# A nanobody on the strand surface of ribosomal protein bL17

The binder covered a surface built mostly of β-strands, flanked by helix and loop residues, on large ribosomal subunit protein bL17 from an unclassified member of the Elusimicrobiota. All complexes described here were modelled, and all binding outcomes were predicted from them rather than measured.

Target sequence: MKTFAGRKLGRPTASRMMMLRNLATSLLQHEKIITTLPRAKELSRYAEKIITAAKGEVPVTARREVSGKVLNRDVQKKLFEVLVPRYSARSGGYTQIVRTGFRTGDSAPMALIRLIP

Starting nanobody (VHH, 125 residues): EVQLVESGGGLVQAGGSLRLFCAASGFTISDYNMAWLRQAPGKRREWVAYIFSDGFTLYADSVRDRFTISRDNAKNTVSLQMNSLKPEDTAIYFCAAAKATGSNKVDVEGDLDHWGQGTQVTVSS

A model of the two together, with the target as the first chain:
Amino acid sequence: MKTFAGRKLGRPTASRMMMLRNLATSLLQHEKIITTLPRAKELSRYAEKIITAAKGEVPVTARREVSGKVLNRDVQKKLFEVLVPRYSARSGGYTQIVRTGFRTGDSAPMALIRLIP
Amino acid sequence: EVQLVESGGGLVQAGGSLRLFCAASGFTISDYNMAWLRQAPGKRREWVAYIFSDGFTLYADSVRDRFTISRDNAKNTVSLQMNSLKPEDTAIYFCAAAKATGSNKVDVEGDLDHWGQGTQVTVSS
Repeated sequence: MKTFAGRKLGRPTASRMMMLRNLATSLLQHEKIITTLPRAKELSRYAEKIITAAKGEVPVTARREVSGKVLNRDVQKKLFEVLVPRYSARSGGYTQIVRTGFRTGDSAPMALIRLIP
Repeated sequence: EVQLVESGGGLVQAGGSLRLFCAASGFTISDYNMAWLRQAPGKRREWVAYIFSDGFTLYADSVRDRFTISRDNAKNTVSLQMNSLKPEDTAIYFCAAAKATGSNKVDVEGDLDHWGQGTQVTVSS
């Protein structure tokens, strides 16, 4: 098992990171996403790190940090031009998770995650 | 005294429409998230529609695209427009309020501080 893939149980780390990058880009773009509760919790931490990094005092460093996490140039532009100013006076807590019940079929706990307006 | 009073319920044919109203007194809804819930005979009470203090709306899957929740902070009222009604929509409909605390975690069925007595909606086939 270890020698076969070099991985433990669950989703591969690379696949999970790509999923998070896609979800974070979508969240920053649309400011709301419906997903499972576990994904919403992980996305919340990841997206808030991105916003915190974008607020960094050194512009070159902030842009470099963000470029690896936000996969769309227009969304990167929105982050620096709209979202950073919106949250300039706030020190964290940029997202809200709303539990909305369970998905039909597999009963997965569902949530909406949104950016604080 | 804090009160939520629902109105607008009644009997309607399948495919018809109703508009429910909820009037709040004793507090201002501007600081609250507001919700409609329903309880059908023999079933658990379930969330139907939720509107945040900032106007953002959410709907249960069973009513999405058929129901519209609205708030009027100036009149201190919340409404629920119900279109394309089905017999399965038959229930007592309750208005409820949750204080908007700024928490980063919200449950659409949790922390409902104030409740109305409910209004009956009956959809006949």

Numbering is sequential along each chain and follows no antibody scheme.

At the start, the binder's CDR3 ran along a target strand, with Ser103, Asn104, Val106 and Val108 making backbone hydrogen bonds to the stretch from target Gln96 to Arg99. Binder Asp107 formed a salt bridge with that arginine. In CDR2, Phe52, Phe56 and Leu58 together covered target Lys32, Val98, Leu112 and Arg114, while binder Asp54 paired with Arg114. Framework Trp47 rested against target Thr100.

Each step was made on the best design so far, called the reference, and compared with it.

## Step 1: N104R

Binder Asn104, in CDR3, shared a main-chain hydrogen bond with target Ile97. In the prediction, N104R rendered the binder far less sticky toward the target. The variant could not be placed reliably, so no contacts explained the loss. The starting design remained the reference.

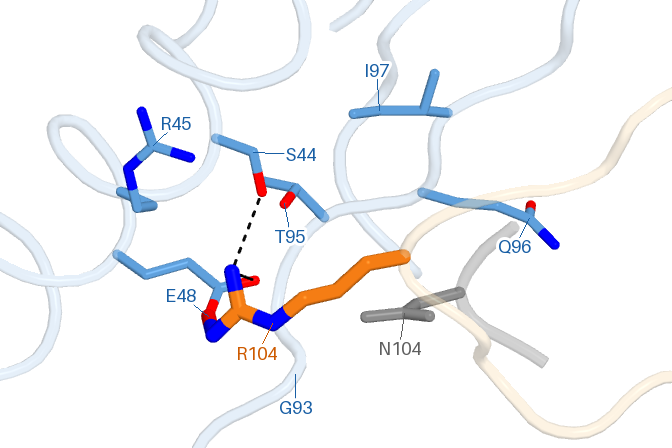
N104R is shown near target Glu48, Gly93, Thr95 and Ile97, with the old side chain gray, the new one orange and target residues blue. Throughout, dashed lines are the polar contacts of just the one model drawn; the description keeps to bonds found in a majority of the models.

## Step 2: L58I + V108I

Leu58 in CDR2 lay against target Val98 and Leu112. Val108 in CDR3 bonded to the backbone of target Arg99 and touched Thr100. The computed verdict on L58I + V108I was roughly neutral, and neither change was kept.

Binder Ile58 only grazed the target, whereas Ile108 retained the valine's contacts and reached target Val98 as well. A small loss of packing may have offset a small gain, or both may have mattered little.

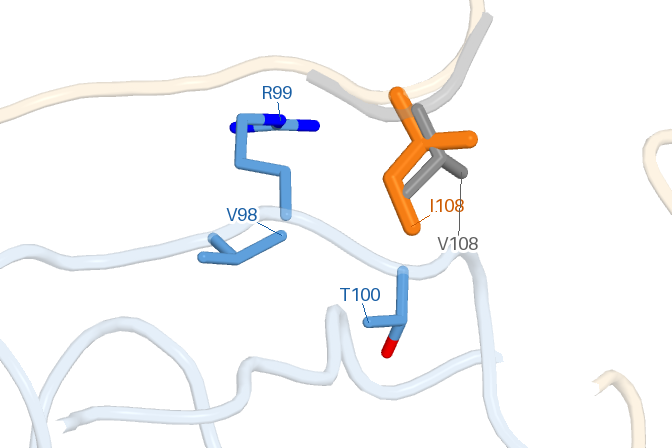
V108I is shown beside target Val98, Arg99 and Thr100.

## Step 3: F52Y + N104R

Phe52 in CDR2 contacted target Val98 and Arg114, and binder Asn104 was bonded to the backbone of target Ile97. Following F52Y + N104R, the target was predicted to be bound far worse than by the reference.

No dependable pose emerged, and the pair was dropped. Adding a hydroxyl to the ring at position 52 did not offset the loss already seen with N104R, but its own effect could not be separated.

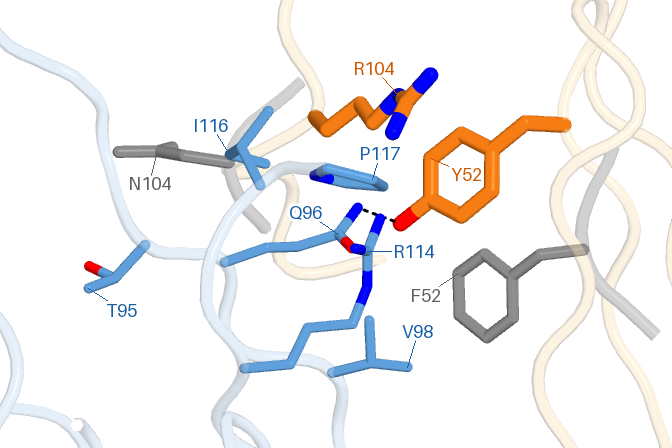
F52Y + N104R is shown with target Thr95, Gln96, Val98 and Arg114.

## Step 4: L58H + S103Q

Binder Leu58 covered target Val98 and Leu112, while Ser103 in CDR3 made a backbone hydrogen bond to target Gln96. With L58H + S103Q applied, predicted binding was greatly reduced, and the reference stood.

The complex was too uncertain to interpret. A polar histidine may suit that hydrophobic patch poorly, but the longer glutamine could also have been responsible.

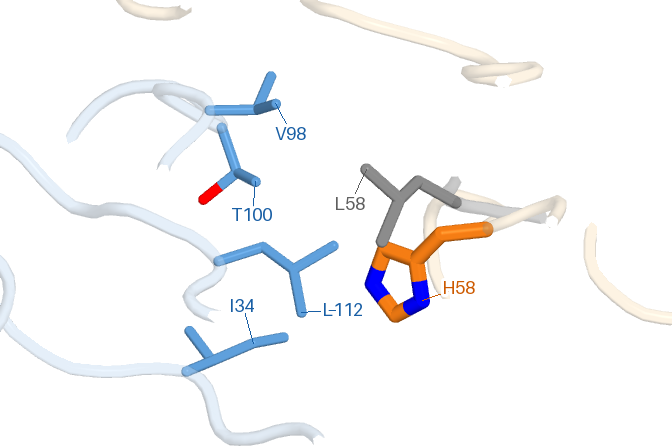
L58H is shown among target Ile34, Val98, Thr100 and Leu112.

## Step 5: K105E

Lys105 in CDR3 only brushed target Ile97. K105E made the modelled binder stickier toward the target.

The glutamate formed salt bridges with target Lys41, on a helix, and Arg99, and it lay against Ile97 and Arg99. The likely reason for the gain was that a positive charge near a basic patch had become a complementary negative one. This apparently outweighed the loss of binder Val106's packing against target Gln96 and Val98. K105E was carried forward in the new reference.

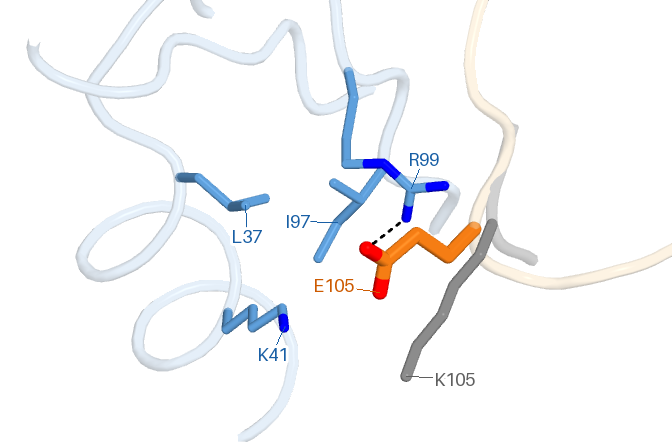
K105E is shown with target Leu37, Lys41, Ile97 and Arg99.

## Step 6: V106Y + D107G

In CDR3, Val106 was bonded through its main chain to target Ile97 and Arg99, and Asp107 lay against Arg99 in a salt bridge. The predicted verdict on V106Y + D107G was a large loss, so both were discarded.

The variant had no trustworthy pose. Glycine removed an acidic group and could have loosened the loop, while tyrosine added bulk beside the paired backbones. Either might have disrupted the fit.

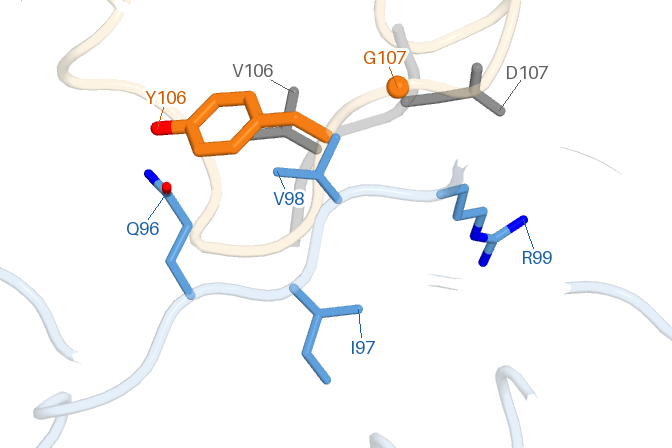
V106Y + D107G is shown along target Gln96 to Arg99.

## Step 7: V108I

Binder Val108 still bonded to the backbone of target Arg99 and touched Thr100. After V108I alone, the target was expected to be bound about as well as by the reference.

Isoleucine kept the hydrogen bond and spread across target Val98, Arg99 and Thr100, but binder Leu58 lost its contact with Val98. The extra carbon seemed to redistribute packing without improving it. Valine was retained.

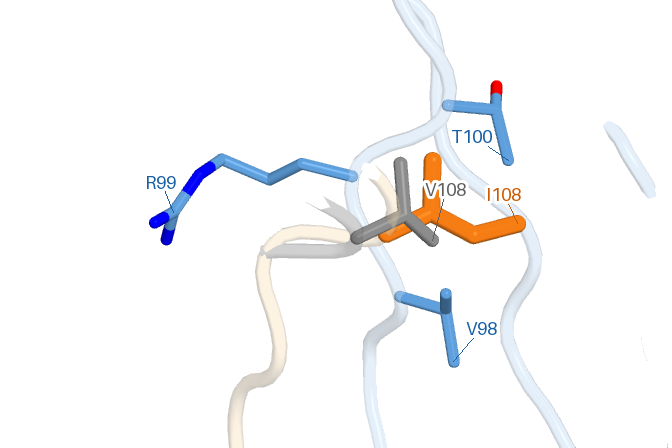
V108I is shown next to target Val98, Arg99 and Thr100.

## Step 8: F52V + D107Y

In this reference, binder Phe52 touched target Val98, and binder Asp107 paired with target Arg99. With F52V + D107Y in place, computed binding fell sharply, and the pair was set aside.

No reliable placement was found. As in step 6, a large loss accompanied removal of Asp107, suggesting that its charge mattered, although a second change again clouded the reading.

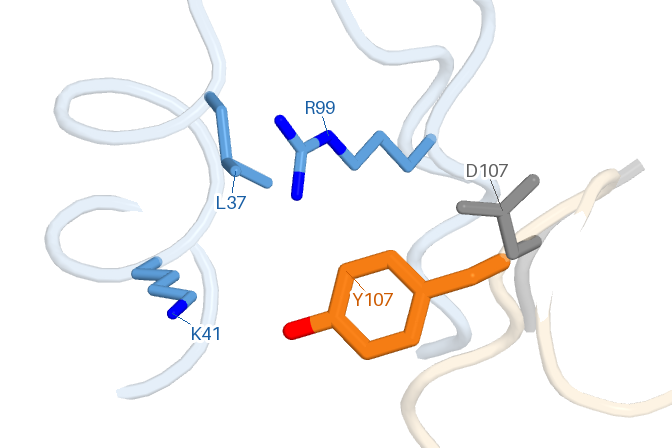
D107Y is shown near target Leu37, Lys41 and Arg99.

## Step 9: V106M

Binder Val106 held target Ile97 and Arg99 through backbone hydrogen bonds. V106M left the binder less sticky in the prediction and was not kept.

Methionine preserved those bonds and touched target Val98, while binder Leu58 lost contact with that residue. The same Leu58 contact had gone without penalty in step 7, so the contacts did not fully explain the result. The β-branched valine may better support the extended backbone needed here.

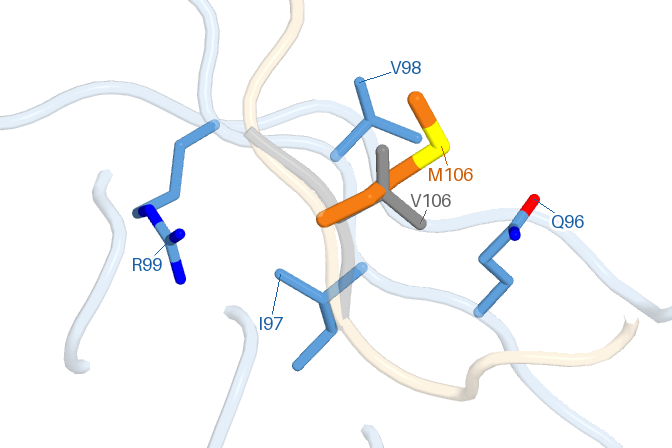
V106M is shown beside target Gln96, Ile97, Val98 and Arg99.

## Step 10: D54W + D107Y

Asp54 in CDR2 formed a salt bridge with target Arg114 and touched Pro117, while binder Asp107 paired with target Arg99. The computed verdict on D54W + D107Y was a heavy loss, leaving the reference unchanged.

The binder's position was uncertain. Exchanging acids for bulky, uncharged aromatics plausibly cost it the attraction to both arginines, but the share due to each change was unknown.

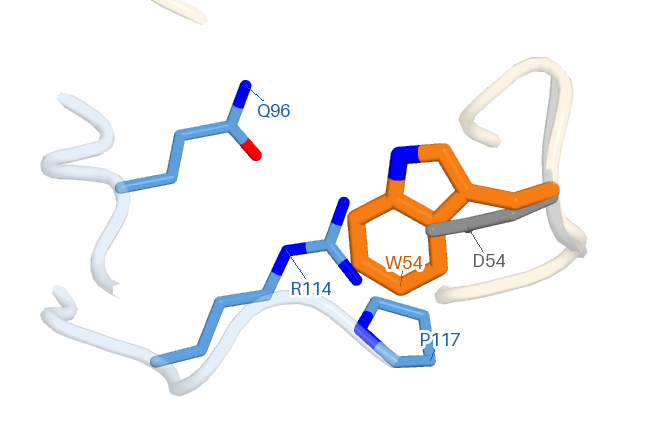
D54W is shown near target Gln96, Arg114 and Pro117, with the variant laid onto the earlier design's pose.

## Step 11: N104V

Binder Asn104 met target Ile97 through a main-chain hydrogen bond. Following N104V, the target was predicted to be held far more weakly than by the reference, and asparagine stayed.

There was no credible pose to explain this. Valine can in principle make the same backbone bond, so its branched shape or lack of a polar group may have been the difficulty.

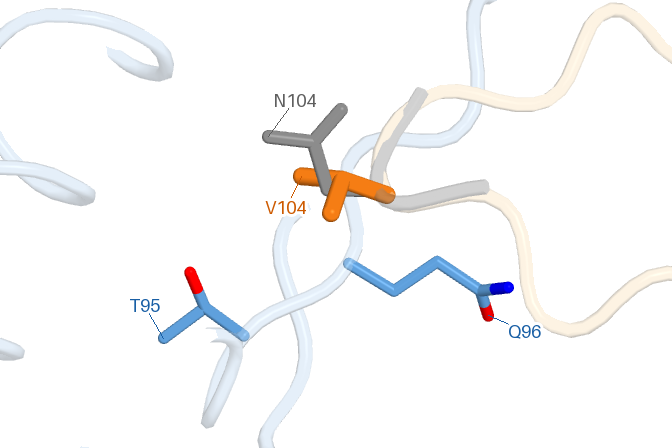
N104V is shown with target Thr95 and Gln96.

## Step 12: F52L + N104R

Binder Phe52 rested on target Val98, and binder Asn104 bonded to the backbone of target Ile97. With F52L + N104R applied, predicted binding was enhanced.

Arg104 kept the backbone bond, formed a salt bridge with target Glu48, lay against Gly93 and hydrogen-bonded to the backbone of Thr95. Binder Leu52 only skimmed target Gln96 and Arg114. Elsewhere, binder Val106 regained contact with target Val98, and binder Asp54 lost contact with target Pro117.

N104R had fared very badly in steps 1 and 3, with an aromatic residue at binder position 52 and lysine at 105. The smaller leucine may have let CDR3 settle, Glu105 may have anchored the loop, or both may have been needed. No variant separated these possibilities. F52L + N104R joined K105E in the new reference.

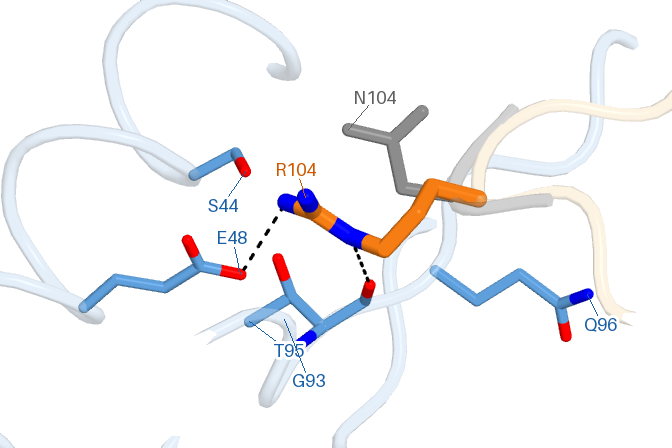
N104R is shown with target Ser44, Glu48, Gly93, Thr95 and Gln96.

## Step 13: D31G + V108I

Asp31 in CDR1 had no persistent contact with the target, while binder Val108 engaged target Arg99 and Thr100. D31G + V108I left the modelled binder about as sticky as the reference.

Gly31 likewise made no lasting contact, and Ile108 again added target Val98 to its neighbors. This fitted a tolerant position away from the interface and extra packing of little value. Neither change was adopted.

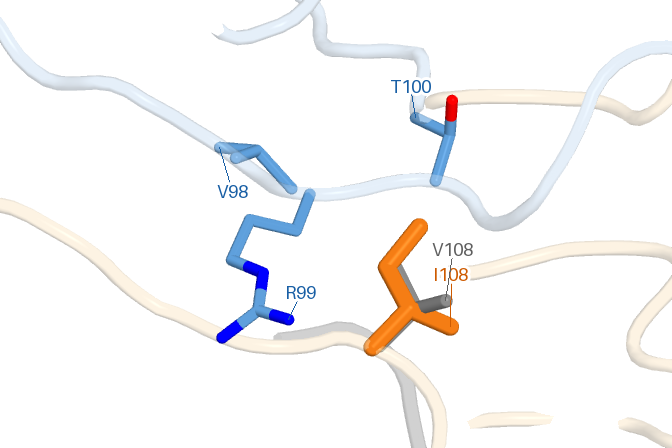
V108I is shown alongside target Val98, Arg99 and Thr100.

## Step 14: L58I

Binder Leu58 sat against target Val98 and Leu112. The predicted verdict on L58I was about neutral. Isoleucine covered the same residues, suggesting that this hydrophobic patch accepted either aliphatic shape. The reference kept leucine.

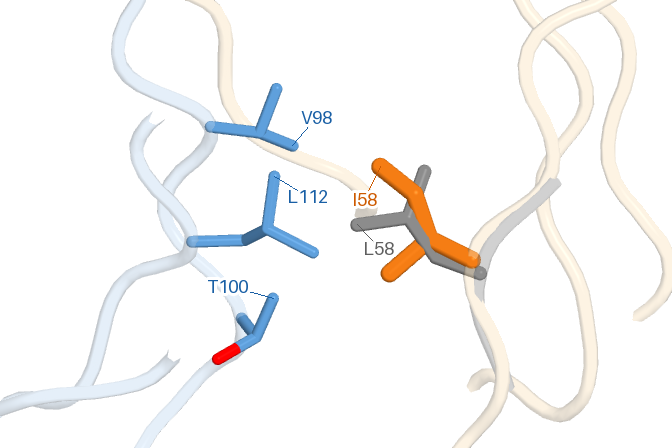
L58I is shown near target Val98, Thr100 and Leu112.

## Step 15: V106W + V108I

Binder Val106 touched target Val98 and bonded to the backbones of Ile97 and Arg99. Binder Val108 bonded to target Arg99 and touched Thr100. After V106W + V108I, the target was expected to be bound far worse than by the reference, and the pair was rejected.

The backbone bonds survived. Trp106 contacted target Gln96 and Val98, and Ile108 contacted Val98 and Thr100, but binder Trp47 lost target Thr100 and binder Leu58 lost target Val98. Because V108I had been neutral elsewhere, the tryptophan was the likelier cause, perhaps by wedging neighboring binder residues away, though it was never tested alone.

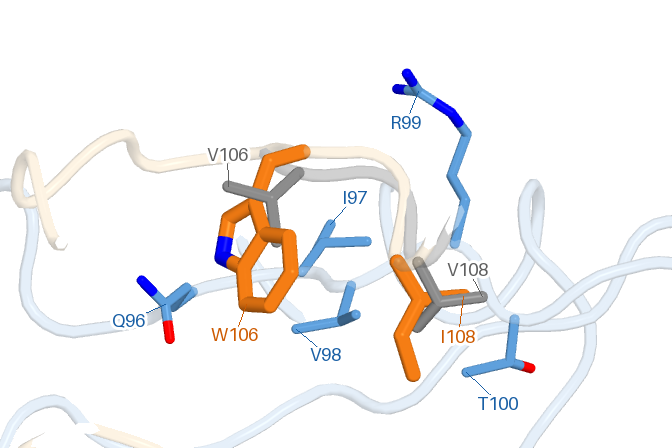
V106W + V108I is shown along target Gln96 to Thr100.

## Step 16: D54T + V106A

Binder Asp54 paired with target Arg114, while binder Val106 bonded to the target strand and touched Val98. With D54T + V106A applied, computed binding was much reduced, and the reference stood.

No pose was certain enough to read. Threonine cannot form a salt bridge, and alanine offers less packing and less preference for a strand than valine, so either change could have contributed.

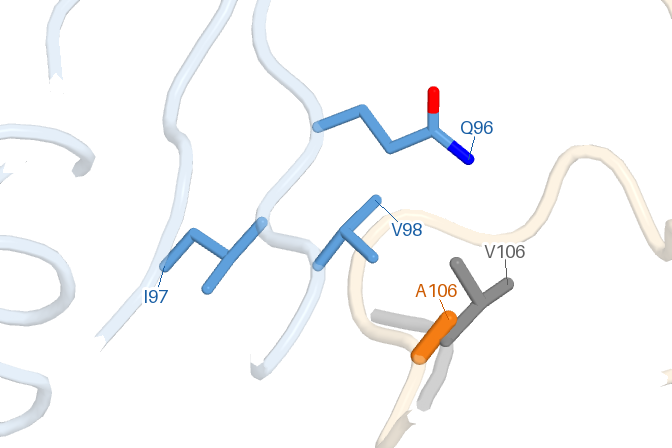
V106A is shown beside target Gln96, Ile97 and Val98.

## The final design: F52L + N104R + K105E

The best design overall was the reference from step 12. It was predicted to bind far better than the start, and its interface was modelled with confidence.

Final sequence: EVQLVESGGGLVQAGGSLRLFCAASGFTISDYNMAWLRQAPGKRREWVAYILSDGFTLYADSVRDRFTISRDNAKNTVSLQMNSLKPEDTAIYFCAAAKATGSREVDVEGDLDHWGQGTQVTVSS

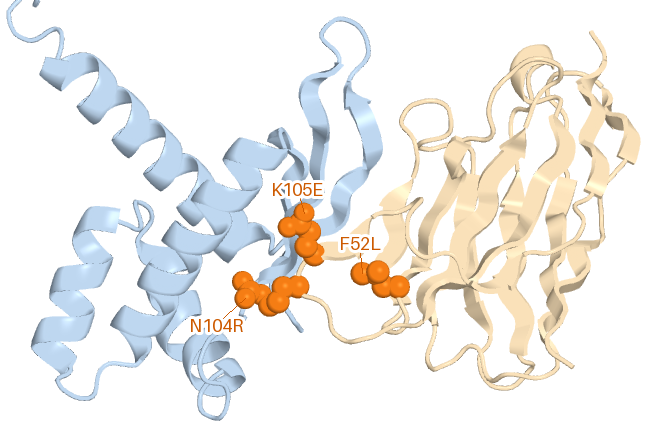
The whole final complex is shown with the target pale blue, the binder pale orange and the side chains of F52L + N104R + K105E as orange spheres.

## What this target wants from a binder

The predictions favored an extended CDR3 whose backbone, at positions 104, 106 and 108, paired with target Ile97 and Arg99. Around that pairing they favored matched charges: binder Glu105 toward target Lys41 and Arg99, binder Asp107 toward Arg99, and binder Asp54 toward target Arg114. Only Glu105 was supported by an isolated change, but every pair that removed either aspartate fared far worse. Binder Arg104, reaching target Glu48, was favored only in the company of Leu52 and Glu105, so these are best carried together.

The hydrophobic contacts called for moderate size near target Val98. Valine was preferred at binder position 106, while leucine or isoleucine served at 58 and valine or isoleucine at 108. Binder Trp47 covered target Thr100, and binder Phe56 covered target Lys32, Leu112 and Arg114, though neither aromatic was varied.

The predictions argued against lysine at binder position 105, valine at 104, longer or bulkier side chains at 106, and giving up the interface acids. Extra contact with target Val98 was not enough by itself to improve predicted binding.